# Designing a nanobody against an NAD-dependent epimerase/dehydratase family protein

Target, from Sphingobacteriaceae: MMKQTYAILGGTGHIGSVLSDLLLKANMQVTTIGQNADKQKQWIAKGAHYEIADILDSEKLHSIFRKADRIFILNPPADP

Starting nanobody, numbered sequentially along the chain: EVQLLESGGGLVQPGGSLRLSCAASGRTSSIYSIGWFRQAPGKGREFVATIFLGVRFTYYGDSVKGRFTISRDNSKNTAYLQMNSLRAEDTAVYYCAANTSRLIEILDSDGYNYWGQGTQVTVSS

Folding the sequences together gives this model.
């Protein structure tokens, strides 16, 4: 049985972490993508893959996204 | 509300090029990204490309990467899809779509809030 693979840019922020946690609970393969290296250990402990990148890292994101079945992006909040 | 209008479709020979336009109007400041999807007869909508307006990130479906280029002109609220090296398999109705939500699943047509009416692209010798 093949699990679906998810890549989630912004997956360690407030909204993104909720999505990432739900997908892990549903036994999906999850790659969370964020800028904070300090979060890597906690996400790996939850069973996720963790990649350090932001939306400006176009080639790195492309390589991550090509491996995923579904790709979620959390847009940053609009500037005040 | 956001309205989208595609243009630039037509009949082209294999190996040829076309440039599609997606003109956005209405509340265009709410748009985070514009995507292109296509639908061949008897098939579902297939993701083609997307462009994020704030950070200029782009992403392409595997079947078009290297041949198609998505771009935009913010002063005209228009996104473009430059289609080169066209093949018979590229024949489809092409739709532009806009995302106005913080969270987007970029490959899924259900993730986009607003849609154009579509423009036909036919690649035939």
């Amino acid at each position: 049985m093949m699990k679906q693979t998810y890549a989630i840019l912004g997956g360690t922020g407030h909204i993104g972490s909720v999505l990432s946690d739900l997908l892990l609970k549903a036994n999906m393969q999850v790659t969370t993508i964020g800028q904070n290296a300090d979060k890597q250990k906690q996400w790996i402990a939850k069973g996720a893959h963790y990649e350090i990148a932001d939306i400006l890292d176009s080639e790195k994101l492309h390589s991550i996204f090509r491996k995923a079945d579904r790709i979620f992006i959390l847009n940053p909040p609009a500037d005040p | 509300e956001v309205q989208l209008l595609e243009s630039g479709g037509g009949l082209v020979q294999p190996g040829g090029s076309l440039r599609l336009s997606c003109a956005a109007s209405g509340r265009t400041s709410s748009i985070y990204s514009i995507g292109w999807f296509r639908q061949a007869p008897g098939k579902g909508r297939e993701f083609v490309a997307t462009i994020f307006l704030g950070v200029r990130f782009t992403y392409y479906g595997d079947s078009v990467k290297g041949r198609f280029t998505i771009s935009r002109d913010n002063s005209k609220n228009t996104a473009y899809l430059q289609m080169n090296s066209l093949r018979a398999e590229d024949t489809a109705v092409y739709y532009c779509a806009a995302n106005t939500s913080r969270l987007i699943e970029i490959l899924d047509s259900d993730g986009y809030n607003y849609w154009g009416q579509g423009t036909q692209v036919t690649v035939s010798s």

All structures and outcomes here are computed with a structural model and, though plausible, have not been verified by experiment.

## p.Ser101Ala and p.Glu105Pro

What happens when the binder's CDR3 takes alanine at 101 and proline at 105?

Prediction: The pair is predicted to be deleterious, so the starting design remains the running best. Ser101 hydrogen-bonds through its backbone to target Asn75, while Glu105 lies against target Phe72 and forms a salt bridge with Arg70. The variant cannot be placed reliably on the target. Proline removes a charge and a backbone NH, which might disrupt this stretch.

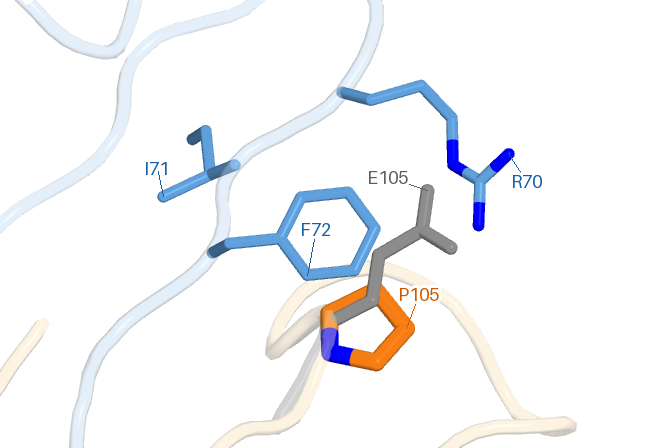
p.Glu105Pro near target Arg70, Ile71 and Phe72, with the old side chain gray, the new one orange and target residues blue. The close-ups each come from a single predicted structure, whose polar contacts are dashed; the text goes by what most predictions agree on, which may be fewer bonds.

## p.Ile104Leu

Does swapping CDR3's Ile104 for its isomer matter?

Prediction: This change is predicted to be neutral and is not kept. Both residues form a backbone-to-backbone hydrogen bond with the target's strand residue Ile73, an interaction that needs no particular side chain.

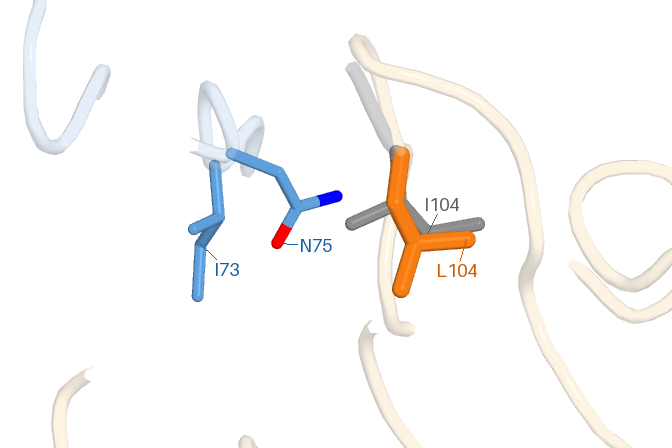
p.Ile104Leu beside target Ile73 and Asn75.

## p.Tyr32Phe and p.Phe52Leu

What follows from removing a hydroxyl in CDR1 and an aromatic ring in CDR2?

Prediction: The variant is predicted to be beneficial and becomes the running best. Both old residues touch target Asn75. Phe32 instead meets Pro77 and Ala78, nonpolar partners suited to its ring, while Leu52 retains contact with target Ile55 and Ile73.

Binder Leu53 and Val55 now reach target Asp79 and Pro77, respectively, and framework Arg72 forms a salt bridge with Asp79. A better fit to this loop may outweigh the loss of some hydrogen bonds to Asn75, though neither change can be credited alone.

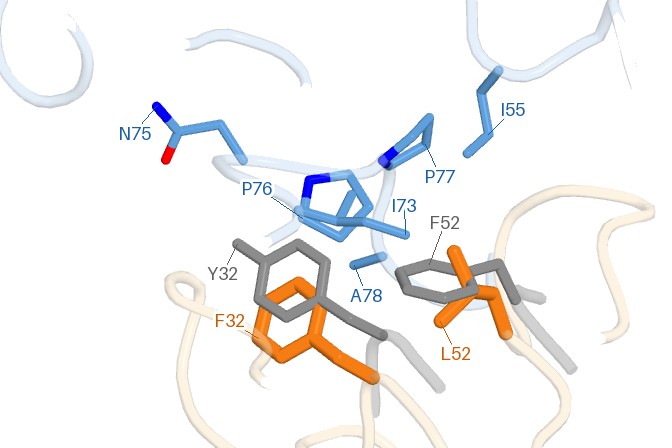
p.Phe52Leu and p.Tyr32Phe among target Ile55, Ile73, Asn75, Pro77 and Ala78.

## p.Ser109Pro

How does proline fare further along CDR3?

Prediction: It is predicted to be deleterious and is dropped. Neither residue holds a steady contact with the target, yet the binder loses its recent contacts from Phe32, Leu53 and Val55 to target Ala78, Asp79 and Pro77. Proline's restricted backbone may shift the binder's fit from a distance.

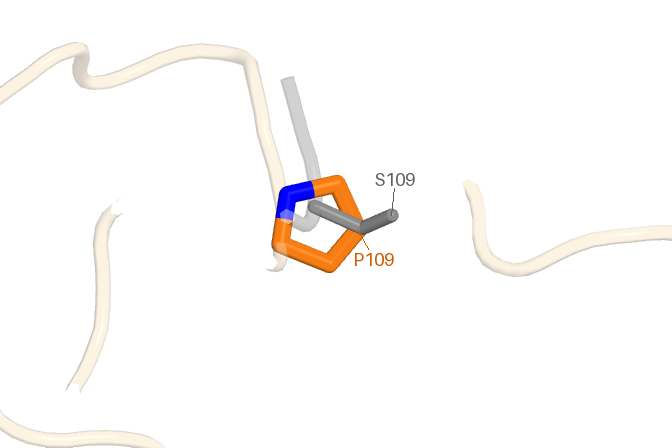
p.Ser109Pro, with no target residue near enough to draw.

## p.Leu52Pro and p.Asp108Tyr

What about proline in CDR2 together with tyrosine in CDR3?

Prediction: A strongly deleterious effect is predicted, and both are discarded. Leu52 nestles against target Ile55 and Ile73, whereas Pro52 only grazes Ile73 and Asn75. Tyr108 touches target Arg70 but cannot reproduce Asp108's salt bridge. Several contacts with the target's Pro77–Asp79 loop also vanish, so lost nonpolar packing may contribute.

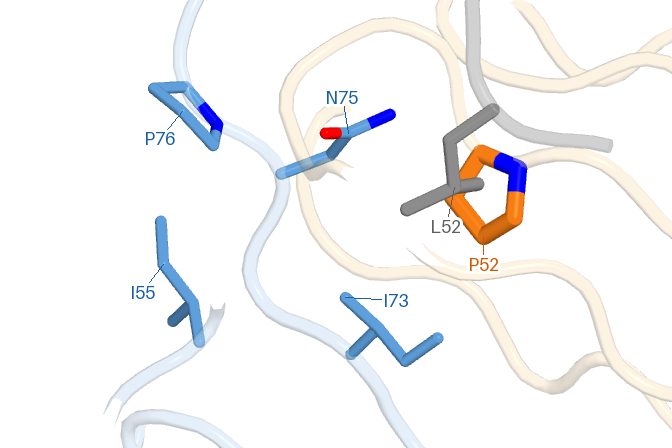
p.Leu52Pro near target Ile55, Ile73 and Asn75.

## p.Phe57Leu and p.Asp108Arg

How does a smaller CDR2 side chain combine with a charge reversal in CDR3?

Prediction: The combination is predicted to be neutral, leaving the running best unchanged. Phe57 covers target Ile55, Leu61, Phe65 and Ile73, but Leu57 reaches only Leu61. Arg108 rests against target Arg70, replacing a salt bridge with neighboring like charges. The contacts do not explain why these apparent losses are tolerated.

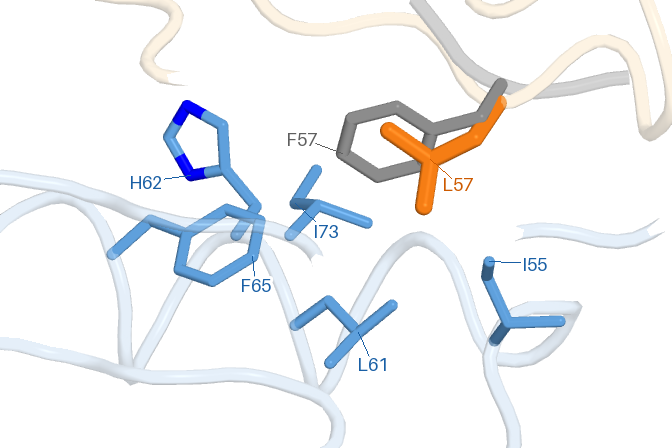
p.Phe57Leu among target Ile55, Leu61, Phe65 and Ile73.

## p.Leu103Gln and p.Glu105Ile

What if CDR3 becomes polar at 103 and nonpolar at 105?

Prediction: This variant is predicted to be deleterious and is set aside. Leu103 lies against target Phe72 and Leu74. Gln103 keeps Leu74 and hydrogen-bonds to Asn75, but loses Phe72. Ile105 still touches Phe72 but lacks glutamate's salt bridge to target Arg70. The new hydrogen bond apparently cannot offset the losses.

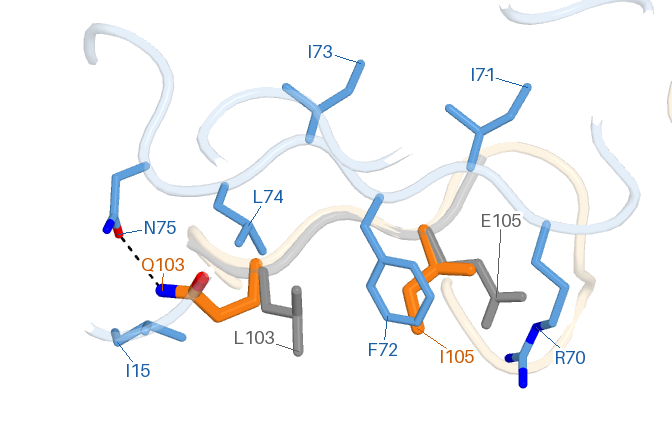
p.Leu103Gln and p.Glu105Ile along target Arg70, Phe72, Leu74 and Asn75.

## p.Glu105Asp

What does shortening this CDR3 acid by one carbon do?

Prediction: The change is predicted to be strongly deleterious, so Glu105 stays. Aspartate retains both the salt bridge to target Arg70 and the contact with Phe72, leaving the size of the effect unexplained. Glutamate's longer reach may allow both interactions with less strain.

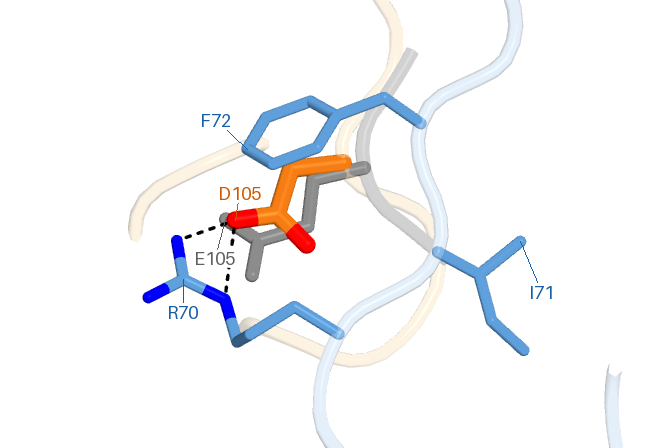
p.Glu105Asp beside target Arg70 and Phe72.

## p.Arg102Gln and p.Ile106Phe

How does CDR3 respond to losing a charge and gaining a ring?

Prediction: Together the changes are predicted to be strongly deleterious, and neither is kept. Arg102 and Ile106 bond to the backbone of target Asn75 and Ile71, respectively, and Ile106's side chain meets Ile71 and Ile73. The variant has no dependable modelled placement. Phenylalanine might crowd the strand, but either change could be responsible.

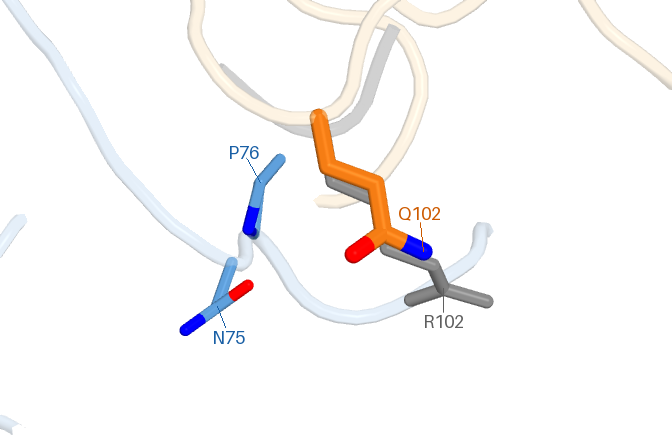
p.Arg102Gln near target Asn75 and Pro76.

## p.Phe57Ile and p.Ile106Val

What comes of smaller, branched side chains in CDR2 and CDR3?

Prediction: The outcome is predicted to be strongly deleterious, and the running best stands. Ile57 keeps target Ile55 but loses Leu61, Phe65 and Ile73. Val106 preserves isoleucine's contacts, though with less bulk. Since Leu57 loses similar coverage in a neutral variant, lost contacts alone do not account for this result.

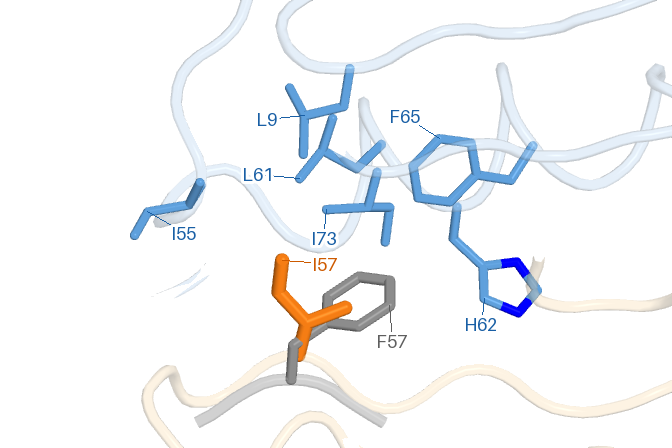
p.Phe57Ile facing target Ile55, Leu61, Phe65 and Ile73.

## p.Leu53Ser and p.Phe57Leu

What happens when two CDR2 residues shrink together?

Prediction: The pair is predicted to be deleterious and is not adopted. Leu53 rests on target Asp79, which Ser53 merely brushes. Leu57 holds target Ile55 and Leu61 but gives up Phe65 and Ile73. Thinner packing at both sites is a plausible cause.

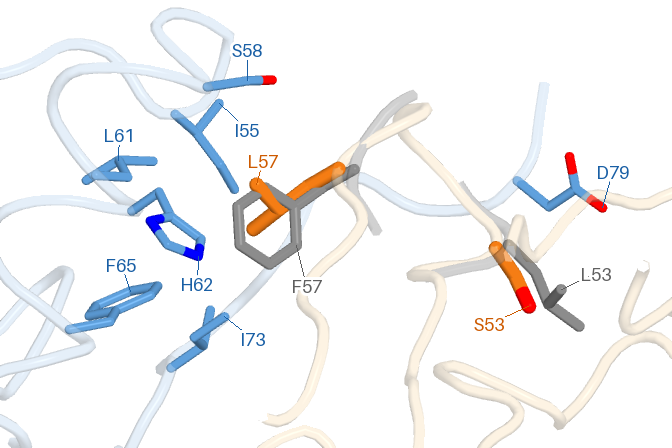
p.Phe57Leu and p.Leu53Ser with target Ile55, Leu61, Phe65, Ile73 and Asp79.

## p.Ile31Leu and p.Ile104Thr

How does an isomer swap in CDR1 combine with a hydroxyl in CDR3?

Prediction: These changes are predicted to be deleterious, and both isoleucines stay. Binder position 31 only skims the target either way. In the running best, Ile104 contacts target Ile73 and Pro76. Thr104 keeps the backbone bond but trades that packing for a hydrogen bond to Asn75, and several contacts with target Pro77–Asp79 disappear. This surface may prefer a nonpolar partner.

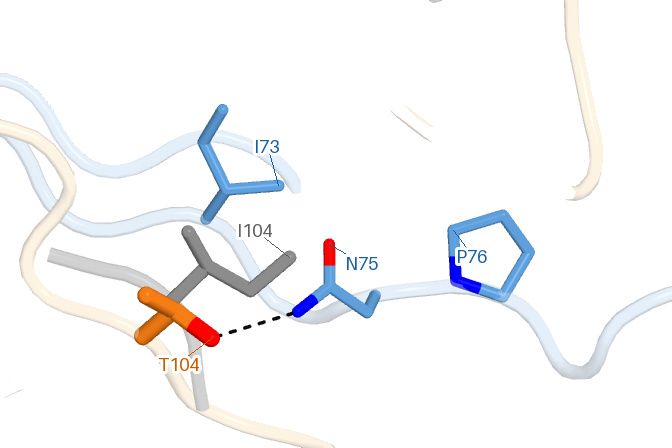
p.Ile104Thr beside target Ile73, Asn75 and Pro76.

## p.Ile104Leu and p.Asp108Arg

What do these two previously tried CDR3 changes do together?

Prediction: They are predicted to be beneficial, and both enter the running best. Leu104 preserves the backbone bond to target Ile73 and the packing with Ile73 and Pro76. Arg108 again gives up the salt bridge and lies against target Arg70. Arginines can stack despite their charge, but the contacts reveal no clear gain. Each change appears earlier in a neutral variant, so neither earns sole credit.

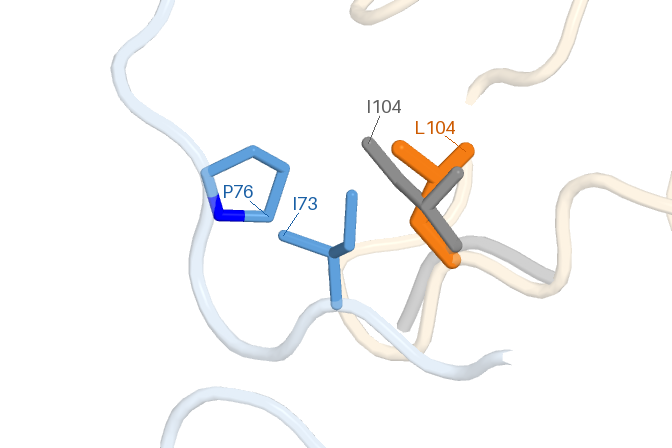
p.Ile104Leu against target Ile73 and Pro76.

## p.Gly54Arg and p.Phe57Tyr

How does CDR2 fare with larger, more polar residues?

Prediction: A deleterious effect is predicted, and the variant is dropped. Like glycine, Arg54 only brushes the target loop around Pro77. Tyr57 keeps most of phenylalanine's contacts, exchanging target His62 for Ser58. However, binder Phe32 loses target Pro76, Pro77 and Ala78, perhaps because the added bulk displaces that loop.

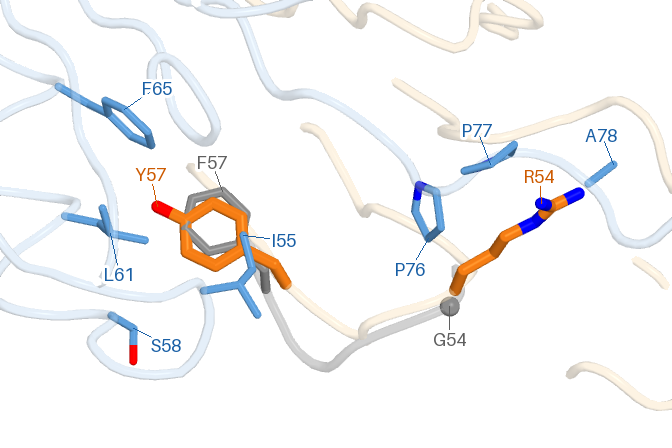
p.Phe57Tyr and p.Gly54Arg near target Ile55, Ser58, Leu61, Phe65, Pro77 and Ala78.

## p.Leu53Phe and p.Tyr59Gly

What if CDR2 gains a ring at 53 and loses one at 59?

Prediction: The variant is predicted to be deleterious and goes no further. Phe53 touches target Asp79 just as leucine does. Tyr59 lies against target His62, Phe65 and Ile71 and hydrogen-bonds to the backbone of Phe65 and Arg66. Glycine retains none of this, which is the likelier source of the loss.

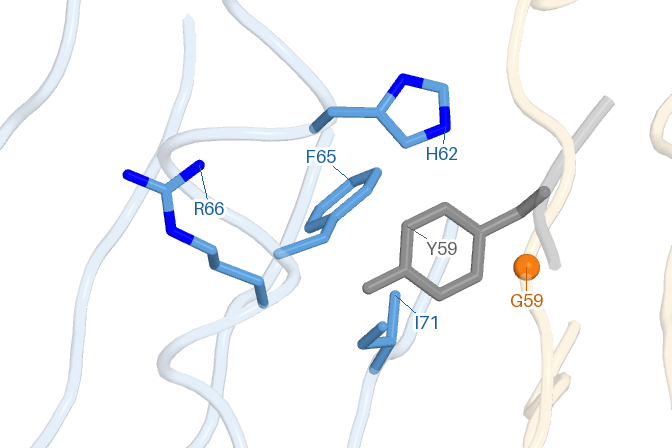
p.Tyr59Gly opposite target His62, Phe65, Arg66 and Ile71.

## p.Asn99Ser

What does a smaller polar residue near the start of CDR3 do?

Prediction: This change is predicted to be beneficial and joins the running best. Neither asparagine nor serine touches the target consistently, so contacts offer no explanation. Serine may better suit the shape of the binder's own loop.

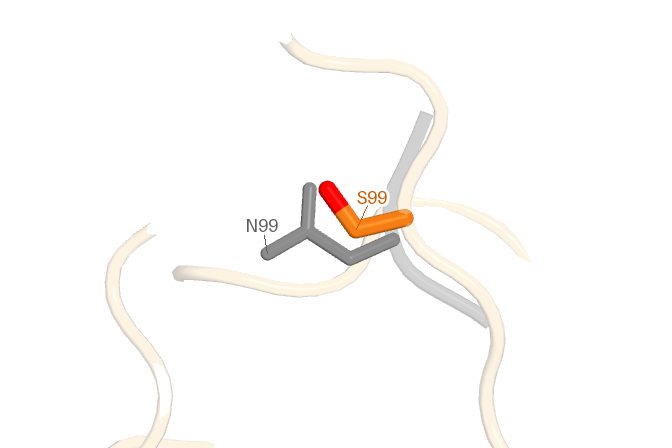
p.Asn99Ser, with no target residue within drawing range.

## What the predictions favor

The overall best design carries p.Tyr32Phe, p.Phe52Leu, p.Asn99Ser, p.Ile104Leu and p.Asp108Arg. It is predicted to be far better than the start, and its interface is modelled with confidence.

Final sequence: EVQLLESGGGLVQPGGSLRLSCAASGRTSSIFSIGWFRQAPGKGREFVATILLGVRFTYYGDSVKGRFTISRDNSKNTAYLQMNSLRAEDTAVYYCAASTSRLLEILRSDGYNYWGQGTQVTVSS

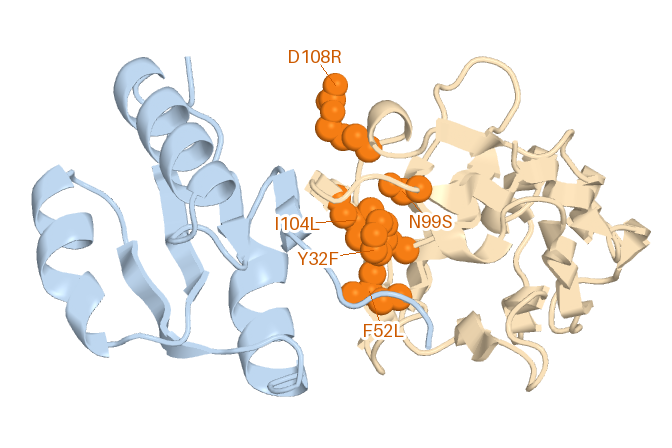
The final complex, with the target pale blue, the binder pale orange and side chains that differ from the start as orange spheres.

The predictions favor a CDR3 that runs alongside the target strand, with binder residues 102, 104 and 106 bonding to the backbone of target Asn75, Ile73 and Ile71. Nonpolar Leu103, Leu104, Ile106 and Leu107 cover that strand. Target Arg70 favors glutamate at binder position 105, but needs no acid at 108.

On the target's helical surface around His62 and Phe65, the favored binder residues are aromatic Phe57 and Tyr59, although Leu57 is tolerated in one pairing. Binder Leu52 and Val55 supply nonpolar contact with target Ile55. The target's Pro76–Asp79 loop is best served by binder Phe32 and Leu53, with Arg72 opposite Asp79. Away from the contacts, serine is favored over asparagine at binder position 99.

The clearest changes to avoid are aspartate at 105 and proline at 109, each predicted to be deleterious alone. Paired changes also caution against proline at 52 or 105, polar residues at 103 or 104, resizing Ile106, adding bulk at 54 and removing Tyr59's side chain.